The target is a bacterial Crp/Fnr family transcriptional regulator.

Target sequence: MSLSIKNRTNLIKRTQLFSSLTDFELDQLVNKMVVKQYKKNETILYEEDTNEYMYIILLGKVKVVRTTEDGKEIILAIHQSGSFFGEMSLIDGKTAPASVIATEDSLISIISKTDFFAIIFSQNKITKNLLEILCDRLRKSWDTIQLLNFNNAAQRTKMLFLMLADEYGEKTPEGIILNIKLTHQDISDMTGLTRETVTRVIDKFQKNKEITILKDKYIRLGSNFLQKDLNVLT

Starting nanobody, numbered sequentially along the chain: QVQLQESGGGLVQPGGSLRLSCAASGTFDRDNSLGWYRQAPGKERELVASINGQRDTLYAESVEGRFTISRDNVKNTLYLQMNSLKPEDTAMYYCRDLGGTSWGQGTQVTVSS

Backbone model:
């Protein structure tokens, strides 16, 4: 499949990483990219493999996962169009720190290690943007560590929803809609709770009118849910 | 499972226009990417156009500038406006939620003099 160069350039221009490039620089970058298709549930990058590429999502979604000793997946991140992955092993020279799996049919631009460093070192602005993105990802990792240290299932789930609201939230007069659709299994994998426990917590939040499940199955956080966001941490 | 119903295909002369529609029995997931695919006789299905939850679009090089994809989340409908049609565009056209696994029956587009 041959993608329009104009479309690829427009998507890359909107990313935080490359938003500071001129149209000429974007065109040069896009010409170095190879686009590959991945089917839903296909693994793009395996934990502990050698990786010599950076991946940029043009279309679709991926989840970043680690597998525990007992075979349970833990979801570390979900990335959509405009996000990237695979950069850590390029920067530090180590193997891939996690597996990356497509959660829908996806089109992904692939940049070689050589081209990645050529672009990064040619432009201080791109290097600054990369550092800022990595800092944000590090801060999110610390929030996840805090989440996993809660013993209370409702506290874990609440913190996850507040983190999702920060990243995917749409403000409305009735509250914040989480514009990401997650199954109870996905929430289980993000919180370390069982799927059954997640179901019970969600039911409790609905009964207390702290959240609403909309007709299209998206979650809306009520104002009373947001006002209680950090009280339980003290 | 969401059922998909494509419509709007037909026979058209080269240079003509058609507008395809795709209705879903349920709701499209707001954050999922949606796409139009086509399959010409003896060929594999290929992605023609896609639109994500933020309304960013992608087009195959062969249709860029001629086709426009759009989505209406209120009406739960995906559209493909096809202008300046060529005989090479002759195919069965399918819509799809890229996070799903099912295909509709498709709608035939035939571009012939």
């Amino acid at each position: 499949m041959s993608l329009s160069i104009k479309n690829r350039t427009n998507l890359i221009k909107r990313t935080q990483l490359f938003s500071s490039l001129t149209d000429f620089e974007l065109d040069q970058l896009v010409n170095k990219m190879v686009v590959k298709q991945y089917k839903k549930n296909e693994t793009i990058l395996y934990e502990e493999d050698t990786n010599e590429y950076m991946y940029i999502i043009l279309l679709g979604k991926v989840k970043v996962v680690r597998t525990t000793e007992d075979g349970k997946e833990i979801i570390l991140a979900i990335h959509q169009s405009g996000s990237f992955f695979g950069e850590m092993s390029l920067i530090d020279g180590k193997t891939a720190p996690a597996s990356v799996i497509a959660t829908e049919d996806s089109l992904i631009s692939i940049i070689s290690k050589t081209d990645f460093f050529a672009i990064i070192f040619s432009q201080n602005k791109i290097t600054k943007n990369l550092l800022e993105i990595l800092c944000d990802r590090l801060r999110k990792s610390w929030d996840t560590i805090q989440l996993l240290n809660f013993n209370n299932a409702a506290q874990r789930t609440k913190m996850l929803f507040l983190m999702l609201a920060d990243e995917y939230g749409e403000k409305t007069p009735e509250g914040i809609i989480l514009n990401i659709k997650l199954t109870h299994q996905d929430i289980s994998d993000m919180t370390g709770l069982t799927r059954e426990t997640v179901t019970r917590v969600i039911d409790k939040f609905q009964k207390n009118k702290e959240i609403t499940i909309l007709k299209d199955k998206y979650i809306r956080l009520g104002s009373n849910f947001l006002q209680k966001d950090l009280n339980v941490l003290t | 499972q969401v059922q998909l119903q494509e419509s709007g295909g037909g026979l058209v002369q080269p240079g003509g226009s058609l507008r395809l529609s795709c209705a879903a029995s349920g709701t499209f997931d707001r954050d999922n990417s949606l796409g139009w695919y086509r399959q010409a006789p003896g060929k594999e299905r290929e992605l023609v156009a896609s639109i994500n939850g933020q309304r960013d679009t992608l087009y195959a090089e062969s249709v860029e500038g001629r086709f426009t994809i759009s989505r209406d989340n209120v009406k739960n409908t995906l559209y493909l406006q096809m202008n300046s049609l060529k005989p090479e565009d002759t195919a069965m056209y399918y819509c799809r939620d890229l996070g799903g696994t099912s295909w509709g029956q498709g709608t035939q587009v035939t571009v012939s003099s």

Every structure and outcome here is computed, and none has been measured in a binding experiment.

Is phenylalanine in place of the binder's Asn32 an upgrade over the starting sequence? This CDR1 asparagine hydrogen-bonds to the target's Lys61.

Result: No, it is a large downgrade in predicted binding. Phe32 rests against the target's Glu104, but its ring cannot replace the hydrogen bond, so this charged patch probably needs a polar partner.

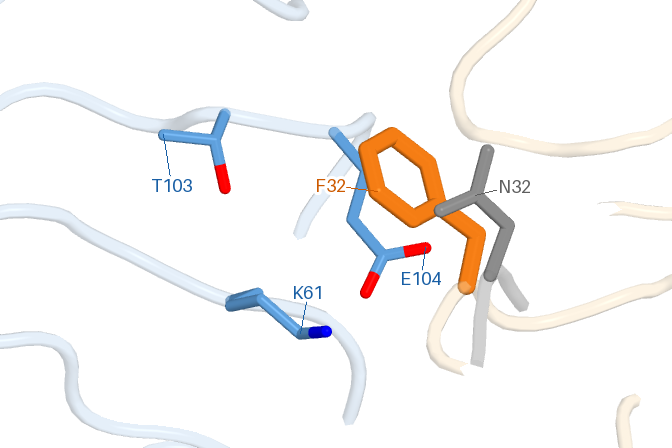
Phenylalanine in place of Asn32 near the target's Lys61 and Glu104, with the old side chain gray, the new one orange and target residues blue. Each close-up shows one of several predicted models, with close polar atoms joined by dashes; the discussion ignores those that don't recur across predictions.

Threonine in place of Asn52 and isoleucine in place of Leu58, both in the binder's CDR2: keep or toss? Asn52 only grazes the target's Ser81, while Leu58 lies against its Asn7, Leu11 and Leu59.

Result: Keep; predicted binding improves, and this becomes the parent sequence. Ile58 trades the target's Asn7 for Met1 and Leu3, Thr52 stays marginal, and the binder's Gln54 gains a hydrogen bond to the target's Gln80. A better hydrophobic fit is plausible, though neither mutation is tested alone.

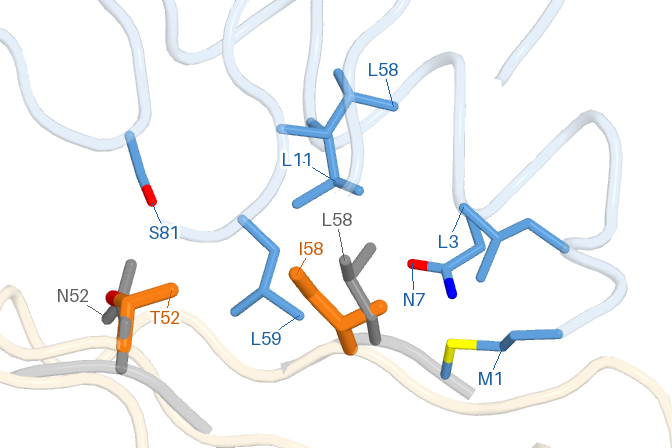
Isoleucine in place of Leu58 and threonine in place of Asn52, near the target's Met1, Leu3, Leu11, Leu59 and Ser81.

Can serine in place of Arg30, asparagine in place of Ser33 and isoleucine in place of Ser50 be regarded as beneficial? In CDR1, Arg30 forms a salt bridge with the target's Asp216 and hydrogen-bonds to Asn179 and Tyr218, while Ser33 hydrogen-bonds to Glu104. Ser50, in CDR2, touches the target's Leu59.

Result: No, they are predicted to be detrimental. The binder shifts, and although Ile50 reaches the target's Leu107, those polar bonds disappear. The binder's Asp29 and Asp31 now sit near the target's Asp216, suggesting repulsion with no arginine to offset it.

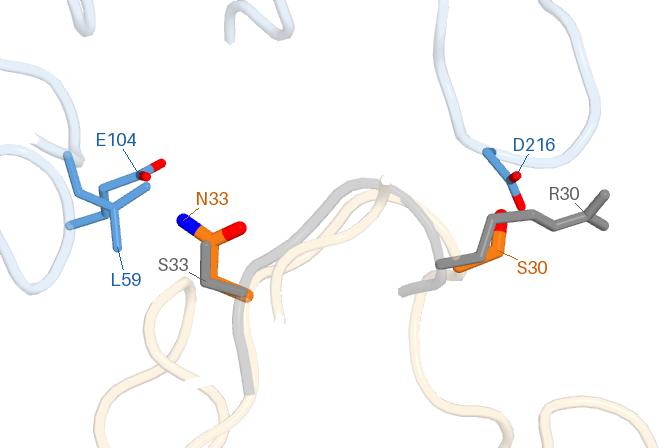
Serine in place of Arg30 and asparagine in place of Ser33 near the target's Leu59, Glu104 and Asp216, with the old binder laid onto the new pose.

Is lysine in place of Gly100 an upgrade over the parent sequence? This CDR3 glycine hardly reaches the target's Lys40.

Result: Yes, it is a predicted upgrade, and the parent sequence takes it on. Lys100 also just brushes the target's Lys40, so the contacts do not explain the gain.

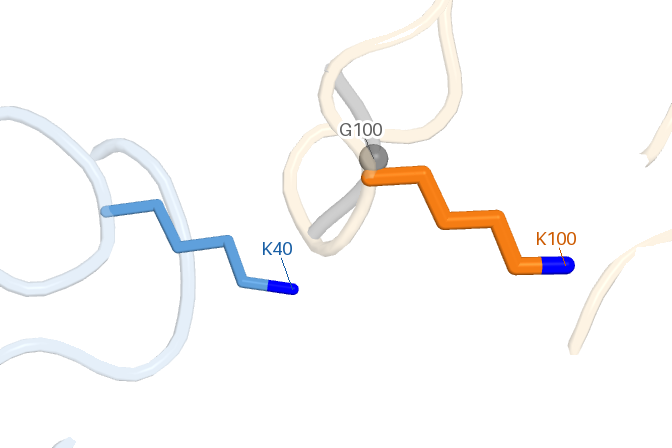
Lysine in place of Gly100, beside the target's Lys40.

Lysine in place of Arg30, tyrosine in place of Asp31 and tryptophan in place of Lys100: keep or toss? Arg30 pairs with the target's Asp216, and Lys100 is peripheral. Asp31 forms a salt bridge with the target's Lys61 and hydrogen-bonds to Tyr218 and the backbone of Lys181.

Result: Toss; predicted binding worsens sharply. Lys30 and Tyr31 still contact the target's Tyr218, and Trp100 remains peripheral, but the salt bridges vanish. Their loss is the likely cost, and keeping a positive charge at position 30 does not preserve its pairing here.

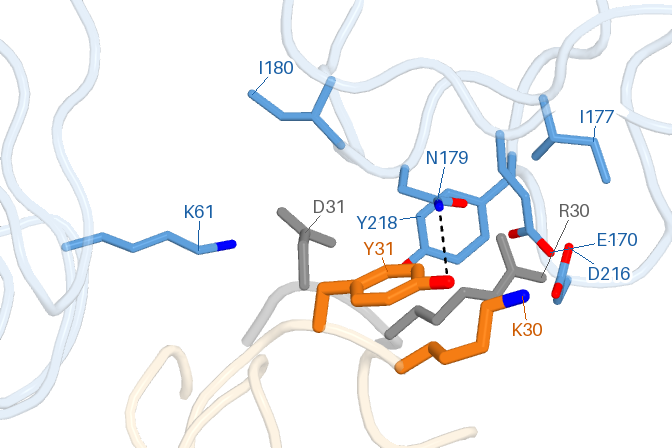
Tyrosine in place of Asp31 and lysine in place of Arg30, near the target's Lys61, Asn179, Asp216 and Tyr218.

Can phenylalanine in place of Ser33 be regarded as beneficial for engaging the target? The serine uses its backbone and hydroxyl to bond with the target's Glu104.

Result: No, it is predicted to be highly detrimental, and the binder has no reliable placement. The ring lacks a hydroxyl and is probably too bulky for this spot.

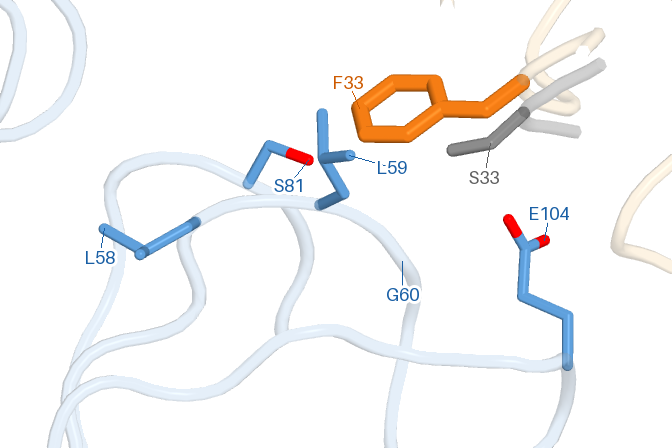
Phenylalanine in place of Ser33, near the target's Leu59, Gly60 and Glu104.

Is a design with arginine in place of Asp29 and histidine in place of Ile58 an upgrade? Asp29, in CDR1, forms a salt bridge with the target's Lys181, and Ile58 nestles against its Leu11 and Leu59.

Result: No, it is a steep predicted downgrade, with no dependable binding arrangement. Arginine would face a like charge and histidine would bring polarity to a greasy patch, so either could be responsible.

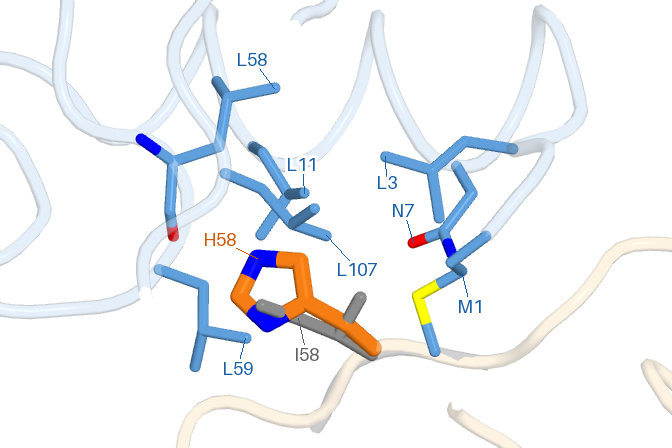
Histidine in place of Ile58, laid onto the parent's pose near the target's Leu3, Leu11 and Leu59.

Leucine in place of Gln54, proline in place of Arg96 and tyrosine in place of Leu98: keep or toss? Gln54, in CDR2, hydrogen-bonds to the target's Gln80. In CDR3, Arg96 forms a salt bridge with the target's Asp105, while Leu98 bonds to that residue backbone to backbone and leans on Leu59.

Result: Toss; predicted binding falls steeply, and the complex is uncertain. Leucine and proline cannot make the old side-chain bonds, and proline may also distort CDR3, but the effects cannot be separated.

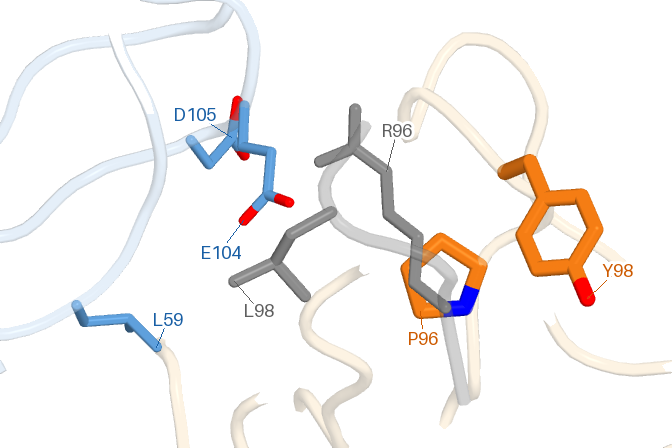
Tyrosine in place of Leu98 and proline in place of Arg96, laid onto the parent's pose near the target's Leu59 and Asp105.

Can proline in place of Gly53, glycine in place of Arg55 and threonine in place of Asp56 be regarded as beneficial? Of these CDR2 residues, only Asp56 steadily contacts the target, forming a salt bridge with its Arg14.

Result: Yes, they are predicted to be beneficial, and all join the parent sequence. Thr56 stays against the target's Arg14 without the salt bridge, and the binder's Ile58 picks up contact with the target's Leu3. Pro53 and Gly55 make no lasting contact, but might favor a helpful loop shape.

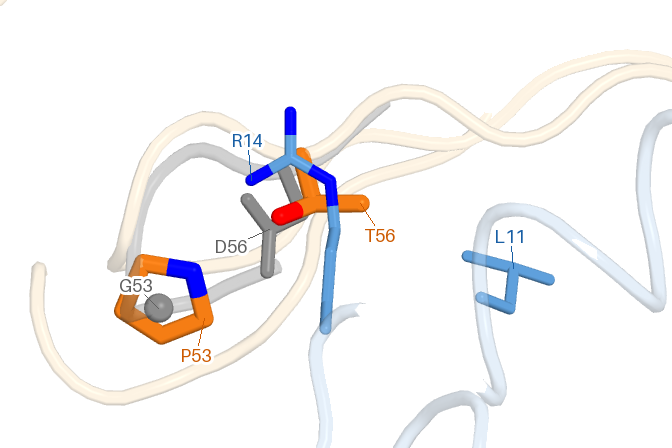
Threonine in place of Asp56 and proline in place of Gly53, near the target's Leu11 and Arg14.

Is valine in place of Asp29 an upgrade over the parent sequence? The aspartate lies along the target's Lys181 and pairs with its charge.

Result: No, it is a large predicted downgrade, leaving the binder's position unresolved. As the only mutation, it suggests that the acidic side chain matters, consistent with the earlier design carrying arginine here.

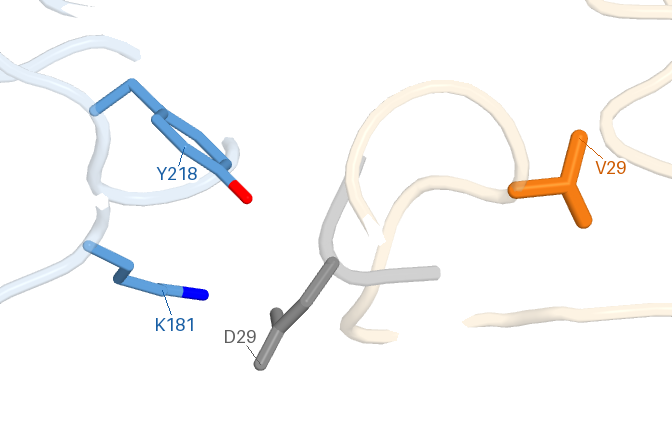
Valine in place of Asp29, laid onto the parent's pose near the target's Lys181 and Tyr218.

Threonine in place of Ser33, serine in place of Thr56 and arginine in place of Leu98: keep or toss? The old residues meet the target's Glu104, Arg14, and Leu59 with Asp105, respectively.

Result: Toss; modelled binding is far weaker, and no convincing complex emerges. Arginine may sit poorly against the target's hydrophobic Leu59, though the subtler mutations could contribute.

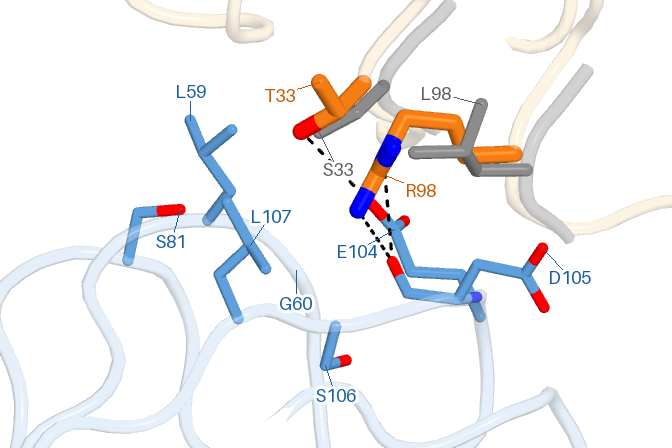
Arginine in place of Leu98 and threonine in place of Ser33, near the target's Leu59, Glu104 and Asp105.

Can isoleucine in place of Thr27 and valine in place of Gly99 be regarded as beneficial? Thr27, in CDR1, rests on the target's Asp216, and the backbone of Gly99, in CDR3, hydrogen-bonds to its Lys40.

Result: No, they are predicted to be strongly detrimental. Those contacts survive and Val99 adds packing against the target's Lys40 and Glu104, although the binder's Thr101 loses touch with Lys40. The contacts hardly explain so large a drop; hydrophobic groups may simply suit these charged neighbors poorly.

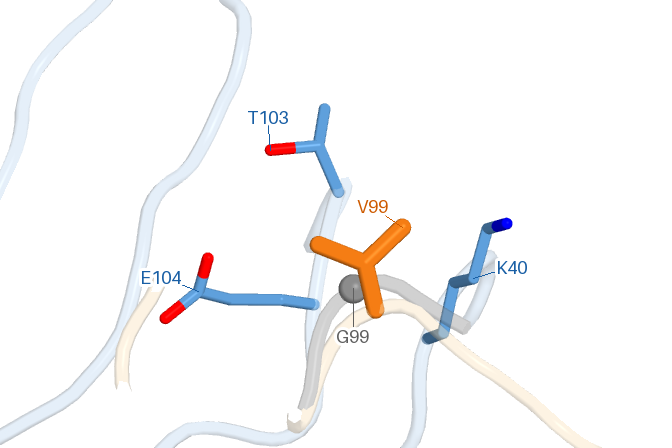
Valine in place of Gly99, near the target's Lys40, Thr103 and Glu104.

Is a design with glycine in place of Thr27, threonine in place of Ser33 and tyrosine in place of Ile58 an upgrade? Thr27 touches the target's Asp216, Ser33 bonds to its Glu104, and Ile58 fits among its Met1, Leu3, Leu11 and Leu59.

Result: No, it is a major predicted downgrade. Thr33 keeps the bonds to Glu104, but Gly27 loses contact and Tyr58 exchanges Met1 and Leu3 for Asn7. The binder's Tyr37 and Glu61 also lose hydrogen bonds to the target's Asp105 and Ser2, respectively, hinting that the interface is disturbed more widely.

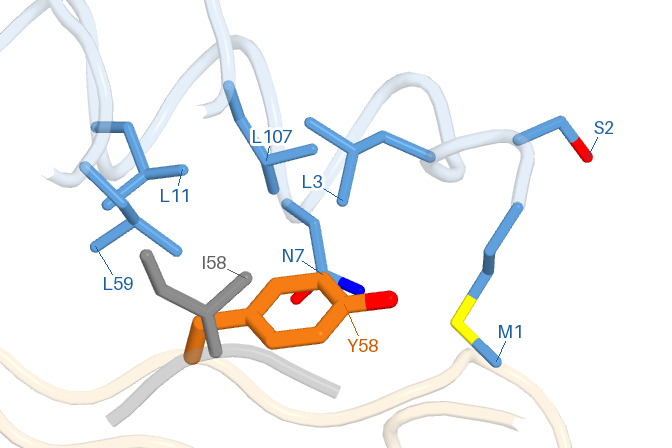
Tyrosine in place of Ile58, near the target's Met1, Leu3, Asn7, Leu11 and Leu59.

Histidine in place of Asp31, aspartate in place of Ser33 and asparagine in place of Leu98: keep or toss? The old residues engage the target's Lys61, Glu104, and Leu59 with Asp105, respectively.

Result: Toss; predicted binding is much poorer, with no trustworthy placement. Each mutation offers a possible cause: a lost salt bridge, an acid facing an acid, or reduced hydrophobic packing.

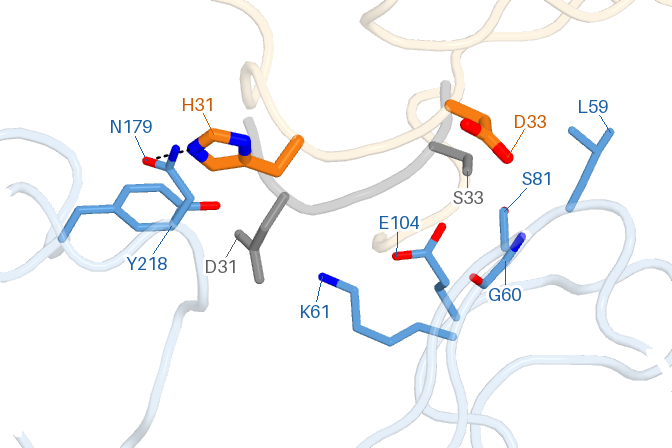
Histidine in place of Asp31 and aspartate in place of Ser33, near the target's Lys61, Glu104 and Tyr218.

Can tyrosine in place of Ser33, methionine in place of Ser50 and tyrosine in place of Thr52 be regarded as beneficial? Ser33 bonds to the target's Glu104, Ser50 touches its Leu59, and Thr52 skims its Leu59 and Ser81.

Result: No, they are predicted to be severely detrimental, and the binder finds no settled position. All enlarge small residues, so crowding is plausible, as with phenylalanine at position 33.

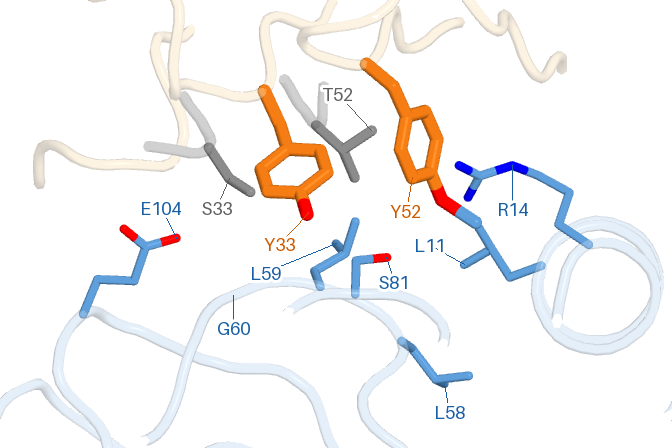
Tyrosines in place of Ser33 and Thr52, near the target's Leu59, Ser81 and Glu104.

The best design carries Thr52, Pro53, Gly55, Thr56, Ile58 and Lys100. It is predicted to bind far better than the start, with a confidently modelled interface.

Final sequence: QVQLQESGGGLVQPGGSLRLSCAASGTFDRDNSLGWYRQAPGKERELVASITPQGTTIYAESVEGRFTISRDNVKNTLYLQMNSLKPEDTAMYYCRDLGKTSWGQGTQVTVSS

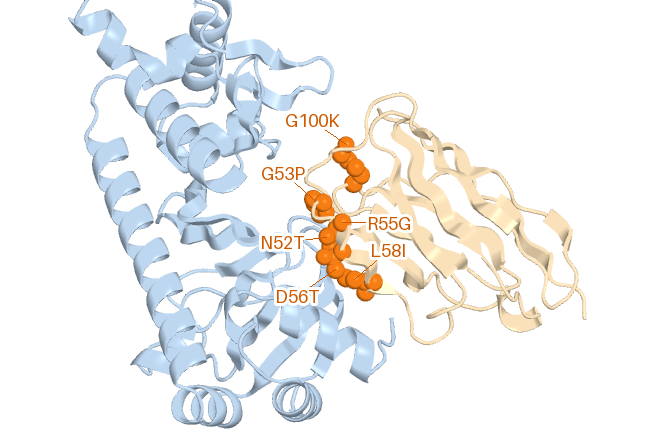
The final complex, with the target pale blue, the binder pale orange and side chains that differ from the start as orange spheres.

The predictions favor a charged, polar CDR1: Asp29 facing the target's Lys181, Arg30 facing Asp216, Asp31 and Asn32 facing Lys61, and a small hydroxyl-bearing Ser33 facing Glu104. Single mutations support this at positions 29, 32 and 33; the other evidence comes from combinations.

They also favor aliphatic side chains around the target's Leu59, with the binder's Ile58 extending to Met1, Leu3 and Leu11, and its Leu98 lying beside Asp105, which pairs with the binder's Arg96. The target's Arg14 does not appear to need an acidic partner, and lysine is preferred to glycine at binder position 100 for unclear reasons.

The predictions argue against removing CDR1's charges or putting hydrophobic groups at positions 29, 32 and 33. More tentatively, they discourage aromatic or polar replacements at 58 and 98, and added bulk at 50 and 99.